User: The target is a DUF222 domain-containing protein from a Thermoleophilia bacterium: MDHRAGGYLTGMSHRTAELRSLELHRMVADRIVLDATIVERAVARVRGWVAGGTVHEAYATAWLDALEGSRADLLTLLVDDSVRAADLRQVTPFAGVISDRDRQDIIRRIGRHAS

The starting nanobody, numbered sequentially along its chain, is: QVQLVESGGGLVQAGGSLRLSCAASGNINDIYIMGWYRQTPGSQRELVATILNIAGRYAGNTNYVDSVKGRFTISGDNAKNTVYLQMSSLKPEDTAVYYCNLRVLNKVTDEFDEYWGQGTQVTVSS

Structure prediction before any mutation:
């Protein structure tokens, strides 16, 4: 159903998904600081997308550039609340980094009020 | 070289509150994770809460161990390189030595340098 009718609530529903993804990737950024092997696994995943042709090439290229660039730039991208970063995070290579419990906690916390 | 200065520990009754603080002395990079671990005798050090700082882009992402969610709040003052742990609804099982931890991005090596505080005792009486 289209939640774009009526101002603030419509914007909150659309924005809710963006905020959930942002919070998830902020948690991924935390985990990368604590465990750098997450980056290596993400690289392998993006390379699998390229081999399988399952993801638009522009997203795969952008993610590889970020993952294989400086750690500062990667962490900045993960936490950045910009249109470009939000678009890129819709096609995330970090599946499995955040547990189902933590994911559900984010959905509950950000869907209840900030949506 | 970075030094961590902790304060705010002590003795408190169950249900009470304490606020811990930890300040990083020295000049640190603007990309770091800072937070608190705790340890009881006979156990390994356990993550309690952390906050990631990426100056100019983001500050305030937080990570908590399940046992403290809803009771503890970590917050930061980026200008002072200081984090605070507000501890509420304290329970006897929160009794531990609380250690400040800092991981700072070293832009030369592209890896994180890790620092620990000396620890501060928190004792929660029943």

Expert: All structures and binding effects here are computed predictions, not measurements.

User: Would Leu52Lys in the binder tighten or loosen the grip on the target?

Expert: Loosen it greatly, the prediction says. Leu52, in CDR2, rests against the target's Ala29, and with lysine there the mutant has no reliable binding pose. A charged side chain probably suits alanine's nonpolar methyl group poorly. The starting sequence remains the working design.

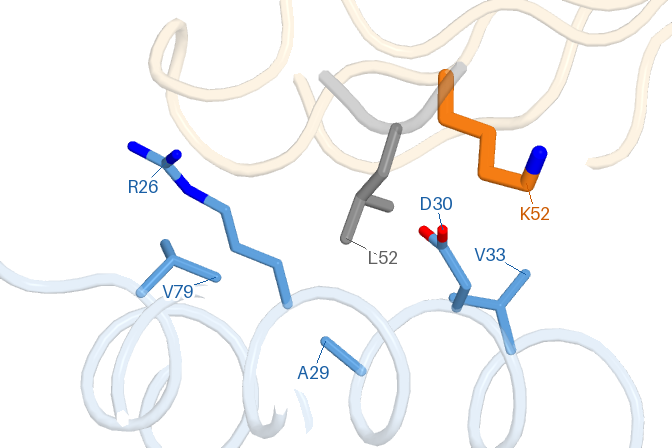
Leu52Lys is shown with the old side chain gray, the new one orange and target residues, including Ala29 and Asp30, blue. In every panel, a dashed line is a polar contact in that particular model; some don't hold up in repeat predictions, and the text doesn't count them.

User: Is binding impaired by Arg57Lys together with Glu111Gly?

Expert: Not at all; it's predicted to improve. In CDR2, Lys57 keeps arginine's contact with the target's Thr76 but lacks its salt bridge to Asp80 in this model. Position 111, in CDR3, has no steady target contact before or after. In the binder's framework, Thr62 gains a hydrogen bond to the target's Asp30, while Asn61 lets go of the target's Arg26. These exchanges don't clearly explain the gain, and neither swap can be credited alone. Both enter the working design.

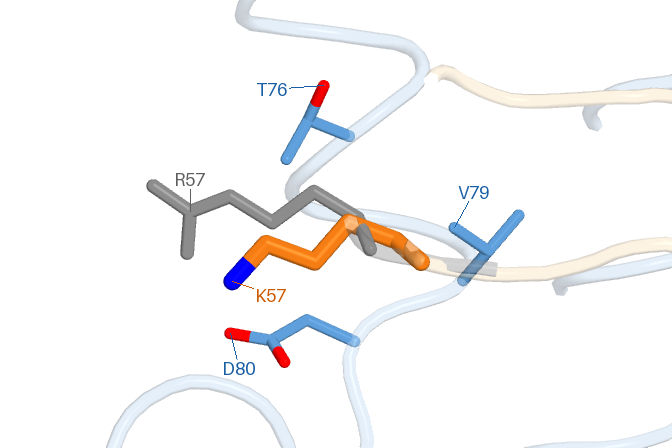
Arg57Lys is shown beside the target's Thr76, Val79 and Asp80.

User: Does the Asn29Gly mutant retain, exceed or fall short of the working design's binding?

Expert: It falls short in the prediction, so Asn29 stays. Neither residue at this CDR1 position steadily touches the target. Yet the binder's Ile33 and Thr62 lose the target's Asp30, while Asn61 returns to the target's Arg26. Glycine may act indirectly, by making the loop more flexible.

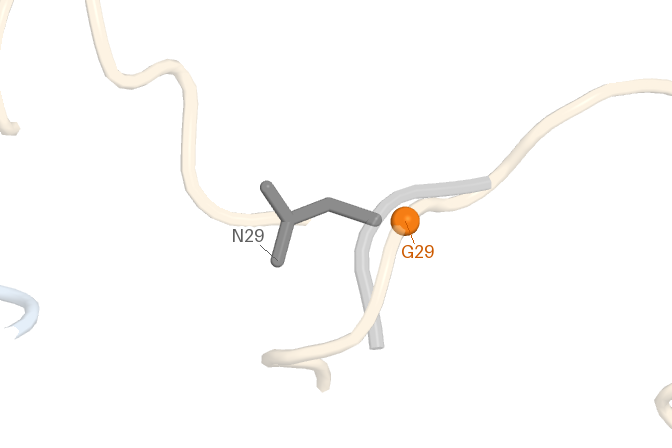
Asn29Gly is shown with no target residue near enough to draw.

User: Do Ile33Gln and Tyr58Glu together weaken or strengthen the grip?

Expert: They weaken the predicted grip severely. Ile33, in CDR1, lies against the target's Asp30 and Val33, and Tyr58, in CDR2, against its Arg26 and Val79. The mutant cannot be placed with confidence. Both swaps put more polar groups beside valines, a plausible cost, but their effects can't be separated here. Neither is kept.

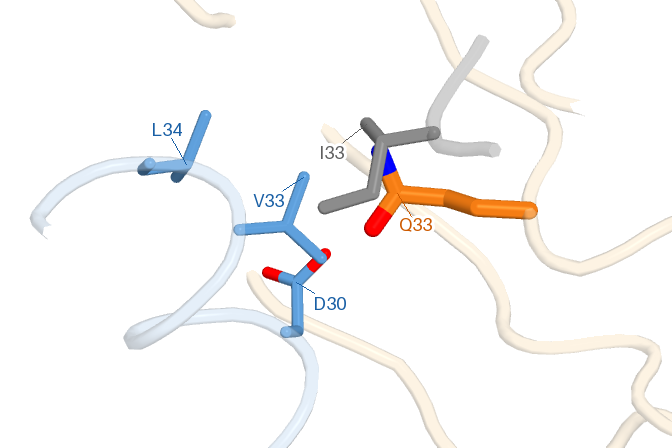
Ile33Gln is shown with the target's Asp30, Val33 and Leu34.

User: What would you expect from Ile54His?

Expert: Expect much weaker binding. Ile54, in CDR2, nestles against the target's Leu75, Thr76 and Val79. Histidine hydrogen-bonds to Thr76 and still meets Val79, but loses Leu75. The binder's Lys57 and Tyr58 also lose their packing, though its Ala59 backbone gains a hydrogen bond to the target's Arg26. The new polar bonds seem a poor trade for a snug hydrophobic fit, and Ile54 stays.

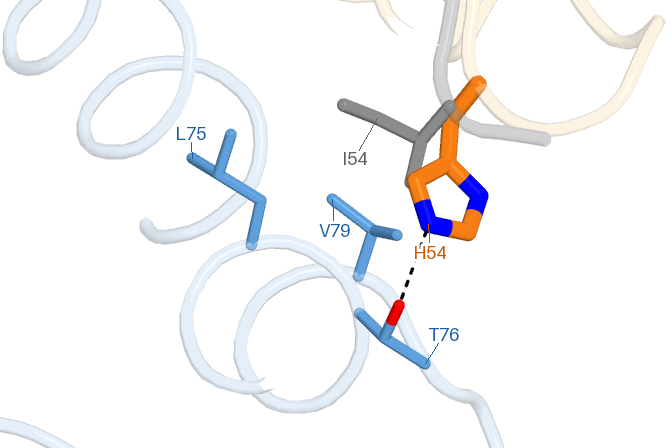
Ile54His is shown against the target's Leu75, Thr76 and Val79.

User: Is Leu52Asn harmful or helpful?

Expert: Very harmful, by prediction. In the working design, Leu52 touches the target's Ala29 and Asp30. Asparagine replaces that packing with a hydrogen bond to Asp30. The binder's Asn61 takes over from Thr62 at Asp30, and Lys57 leaves the target's Thr76. Taken with the lysine mutant, this suggests that position 52 needs a nonpolar side chain, and leucine is retained.

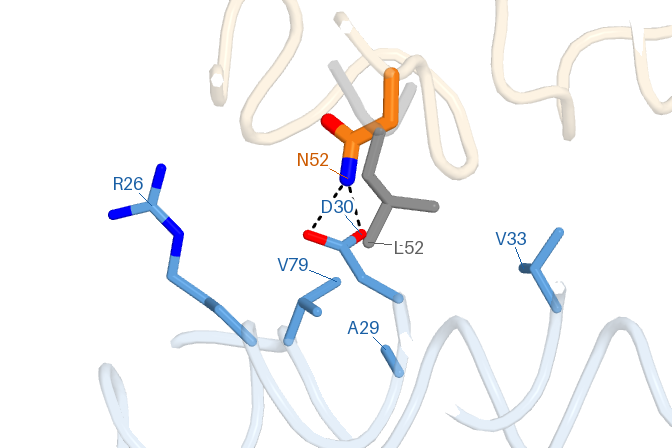
Leu52Asn is shown near the target's Ala29, Asp30 and Val33.

User: Would Arg103Asp with Lys107Leu tighten or loosen the grip?

Expert: Loosen it sharply, as modelled. Arg103, in CDR3, stretches across the target's Val33 and Leu34, whereas the shorter aspartate reaches only Val33. Position 107 merely grazes the target's Ala72 with either residue, and the binder's Thr62 loses its packing against the target's Asp30. Lost reach or reversed charge at 103 could be responsible, but that swap isn't isolated. Both are dropped.

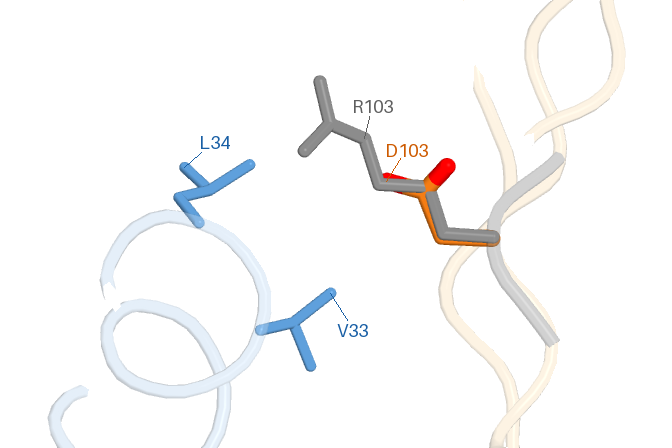
Arg103Asp is shown beside the target's Val33 and Leu34.

User: Is binding impaired by Phe112Leu?

Expert: Yes, predicted binding is badly impaired. Phe112, in CDR3, spans the target's Val33 and Arg71, and leucine keeps only Val33. The binder's Leu52 and Lys107 pick up contacts, but Ile33's packing and Thr62's hydrogen bond with the target's Asp30 disappear, as does Lys57's contact with its Thr76. The broad aromatic ring probably fills space that leucine cannot, so Phe112 stays.

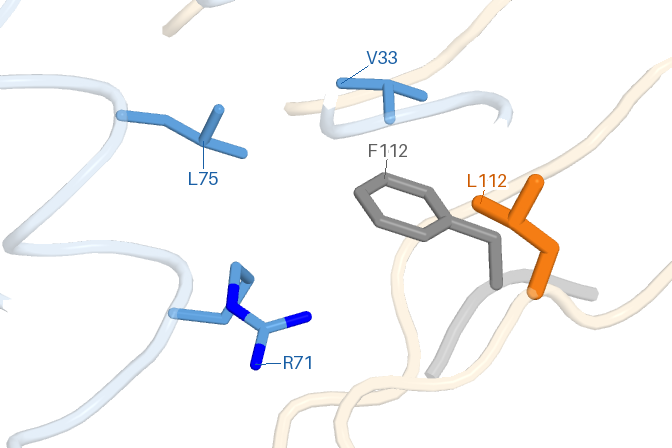
Phe112Leu is shown among the target's Val33, Arg71 and Leu75.

User: Does Tyr58Glu alone retain, exceed or fall short of the working design's binding?

Expert: It is predicted to fall short and is not kept. Tyrosine lies against the target's Arg26 and Val79, while glutamate holds no steady contact, even though its charge could attract Arg26. The binder's Lys57 moves from the target's Thr76 to Val79, apparently without making up for the ring. The loss is milder than when Ile33Gln accompanies it, suggesting that glutamine adds its own harm in that pair.

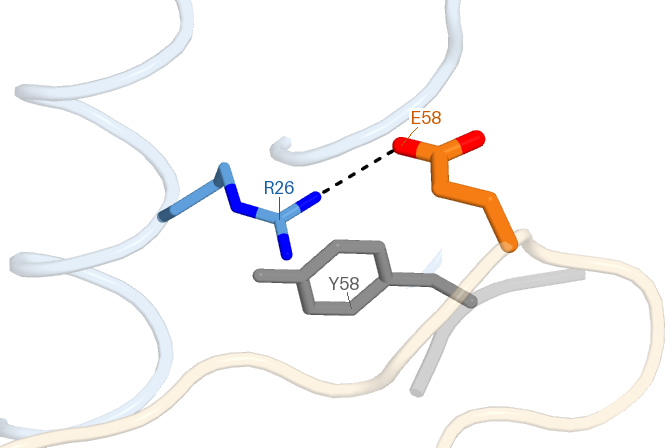
Tyr58Glu is shown near the target's Arg26, with the old binder laid onto the new pose.

User: Does Ile33Arg weaken or strengthen the grip?

Expert: It strengthens the predicted grip. Arginine preserves isoleucine's contacts with the target's Asp30 and Val33, extends to Leu34 and forms a salt bridge with Asp30. The binder's Phe112 gives up its contact with the target's Arg71. Arginine seems to suit this helix because its long stem can cover the nonpolar residues while its positive tip pairs with the acid. Arg33 joins Lys57 and Gly111 in the working design.

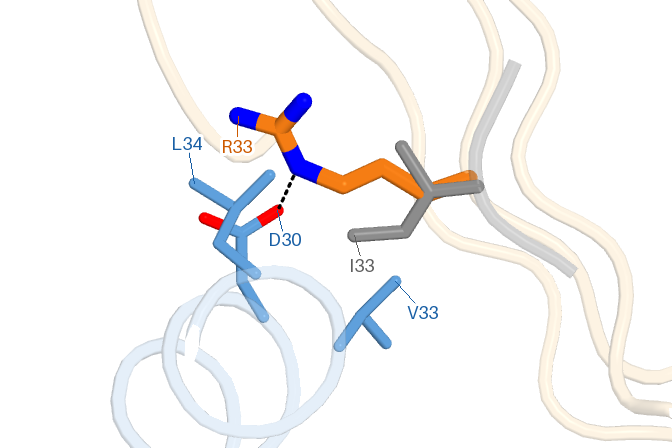
Ile33Arg is shown against the target's Asp30, Val33 and Leu34.

User: What would you expect if Tyr58Val were applied?

Expert: Expect far weaker binding. The mutant has no dependable pose, so its contacts can't be read. Valine is nonpolar but probably too short to span the target's Arg26 and Val79 as tyrosine does. Like glutamate, it lacks a large flat ring. Tyr58 remains.

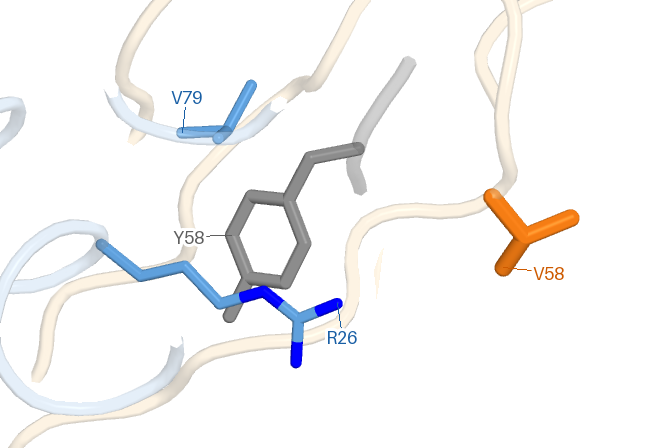
Tyr58Val is shown by the target's Arg26 and Val79, with the mutant laid onto the earlier design's pose.

User: Is Asp110Glu plus Phe112Met harmful or helpful?

Expert: Very harmful, the models suggest. Asp110, in CDR3, touches the target's Ser70 and Arg71 and hydrogen-bonds to the Arg71 backbone. Glutamate keeps the Arg71 interactions but loses Ser70. Phe112 now sits against the target's Val33 and Leu75, and methionine misses Leu75. The binder's Thr62 also releases the target's Asp30. Preserving charge and hydrophobicity is apparently not enough when shapes change, though either swap could dominate. Neither is carried forward.

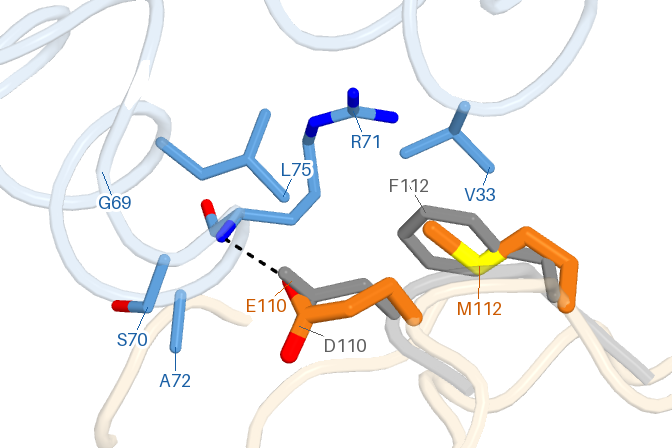
Asp110Glu and Phe112Met are shown with the target's Val33, Ser70, Arg71 and Leu75.

User: Would Ile54Asn tighten or loosen the grip?

Expert: Loosen it a great deal, by prediction. Isoleucine covers the target's Leu75 and Val79, and with asparagine no convincing complex emerges. Those hydrocarbon side chains offer an amide no hydrogen-bonding partner, so the mismatch likely resembles histidine's. The working design keeps Ile54.

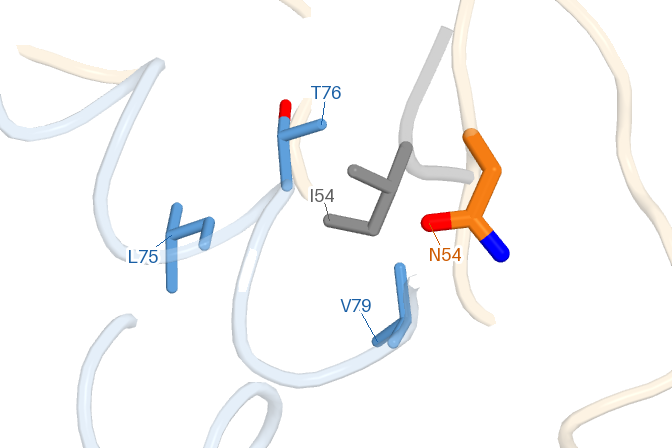
Ile54Asn is shown by the target's Leu75, Thr76 and Val79, with the mutant laid onto the earlier design's pose.

User: Is binding impaired by Thr50Glu with Asp110Trp?

Expert: Yes, heavily in the prediction, and the pose becomes uncertain. Thr50, in CDR2, only brushes the target's Asp30, where glutamate could bring like charges together. Tryptophan may be too bulky for Asp110's place beside the target's Ser70 and Arg71, and it has no carboxylate to bond with the backbone there. Either could explain the loss, and both are discarded.

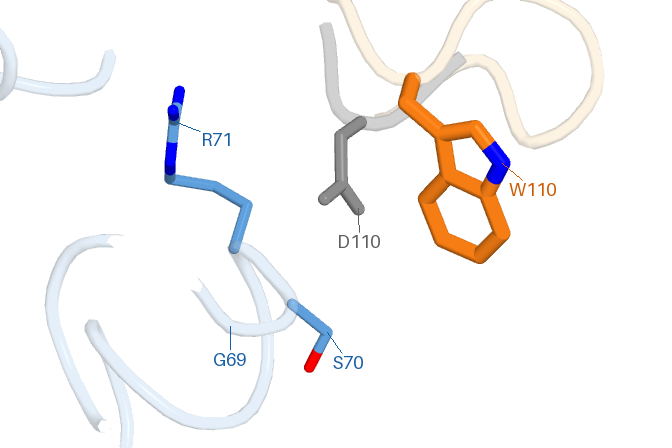
Asp110Trp is shown by the target's Gly69, Ser70 and Arg71, with the mutant laid onto the earlier design's pose.

User: Does a mutant with Tyr58Phe and Asp110Gly retain, exceed or fall short of the working design's binding?

Expert: Its computed binding falls far short, with no trustworthy pose. Phenylalanine retains the ring at 58 but lacks the hydroxyl, while glycine removes the whole side chain that meets the target's Ser70 and Arg71. Glycine is the more drastic change, but the pair can't show whether phenylalanine alone would be tolerated. Neither swap stays.

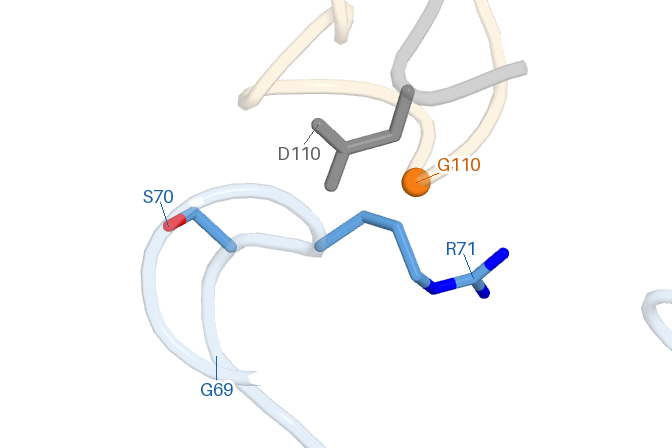
Asp110Gly is shown beside the target's Gly69, Ser70 and Arg71.

User: Do Arg33Lys and Leu105Ile weaken or strengthen the grip?

Expert: They are expected to weaken it greatly, and no reliable complex is modelled. Lysine keeps the positive charge but lacks the broad, forked tip with which Arg33 can engage the target's Asp30. Leu105, in CDR3, leans on the target's Arg71 and Ala72, and isoleucine branches closer to the backbone, which might spoil that fit. The blame can't be divided, and both are set aside.

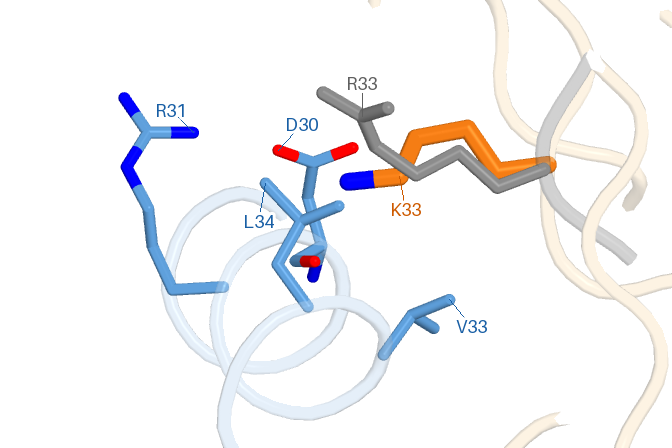
Arg33Lys is shown by the target's Asp30, Arg31, Val33 and Leu34, with the mutant laid onto the earlier design's pose.

User: What would you expect from Asp110Thr?

Expert: Expect weaker binding. Threonine still touches the target's Arg71 and hydrogen-bonds to it through the binder's backbone, but aspartate's contact with the target's Ser70 is gone. The binder's Phe112 also loses the target's Leu75. A short acidic side chain seems better matched to this spot, where a target loop enters a helix, so Asp110 stays.

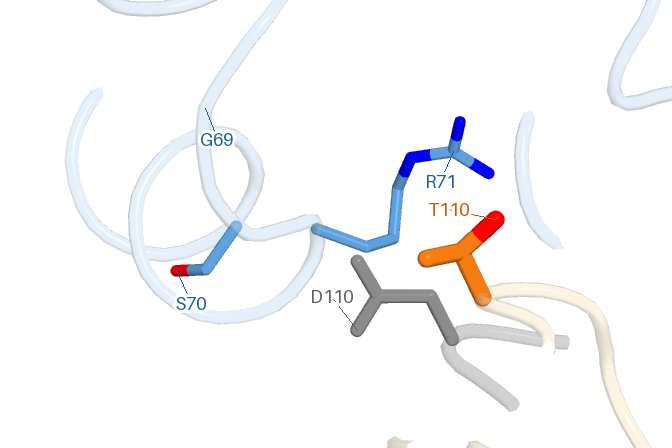
Asp110Thr is shown with the target's Gly69, Ser70 and Arg71.

User: Is Ile54Thr harmful or helpful?

Expert: Very harmful, according to the prediction. Threonine forms no steady contact in place of isoleucine's hold on the target's Leu75 and Val79, and the binder shifts. Its Leu52, Lys57 and Tyr58 lose the target's Asp30, Thr76 and Arg26, respectively. Threonine is branched like isoleucine but smaller and polar, which suggests that nonpolar bulk here helps seat CDR2. The swap is not kept.

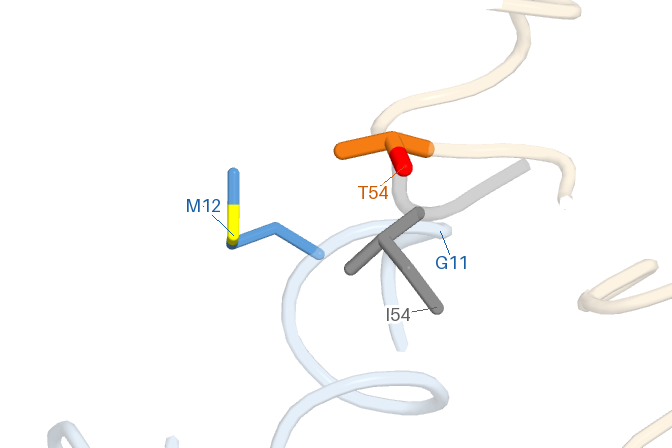
Ile54Thr is shown near the target's Gly11 and Met12, with the old binder laid onto the new pose.

User: Which design is best overall?

Expert: The one carrying Ile33Arg, Arg57Lys and Glu111Gly, which has a confidently modelled interface and is predicted to bind far better than the start: QVQLVESGGGLVQAGGSLRLSCAASGNINDIYRMGWYRQTPGSQRELVATILNIAGKYAGNTNYVDSVKGRFTISGDNAKNTVYLQMSSLKPEDTAVYYCNLRVLNKVTDGFDEYWGQGTQVTVSS

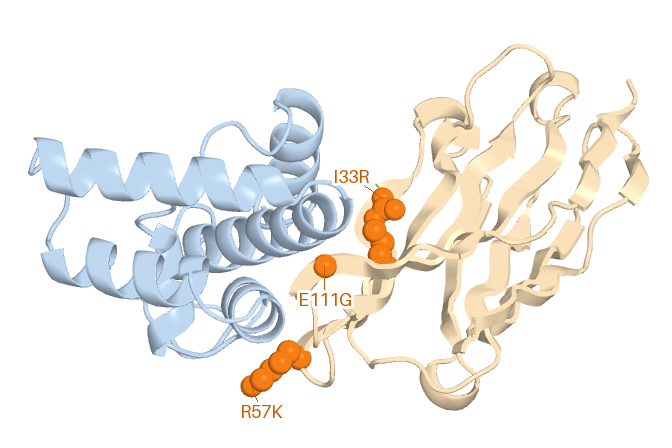
The final complex is shown with the target pale blue, the binder pale orange and the side chains that differ from the start as orange spheres.

User: What does this target want from a binder?

Expert: The predictions favor close packing over two helical stretches of the target, Arg26 to Leu34 and Arg71 to Val79, with well-placed polar partners. The clearest gain comes from arginine at binder position 33, which pairs with the target's Asp30 while covering its Val33 and Leu34.

In CDR2, they favor nonpolar Leu52 against the target's Ala29, Ile54 against its Leu75 and Val79, and aromatic Tyr58 across its Arg26 and Val79. In CDR3, they favor short, acidic Asp110 at the target's Arg71 backbone and the Phe112 ring over its Val33 and Leu75. The binder's long Arg103 and nonpolar Leu105 look worth keeping, though they change only in double mutants. Lys57, which does form a salt bridge with the target's Asp80 in the final model, is favored together with Gly111.

The predictions argue against polar or charged residues at binder positions 52 and 54, removing the rings at 58 and 112, replacing Asp110, and glycine at 29. Even chemically similar swaps can sharply reduce predicted binding, so shape appears to matter alongside charge and polarity.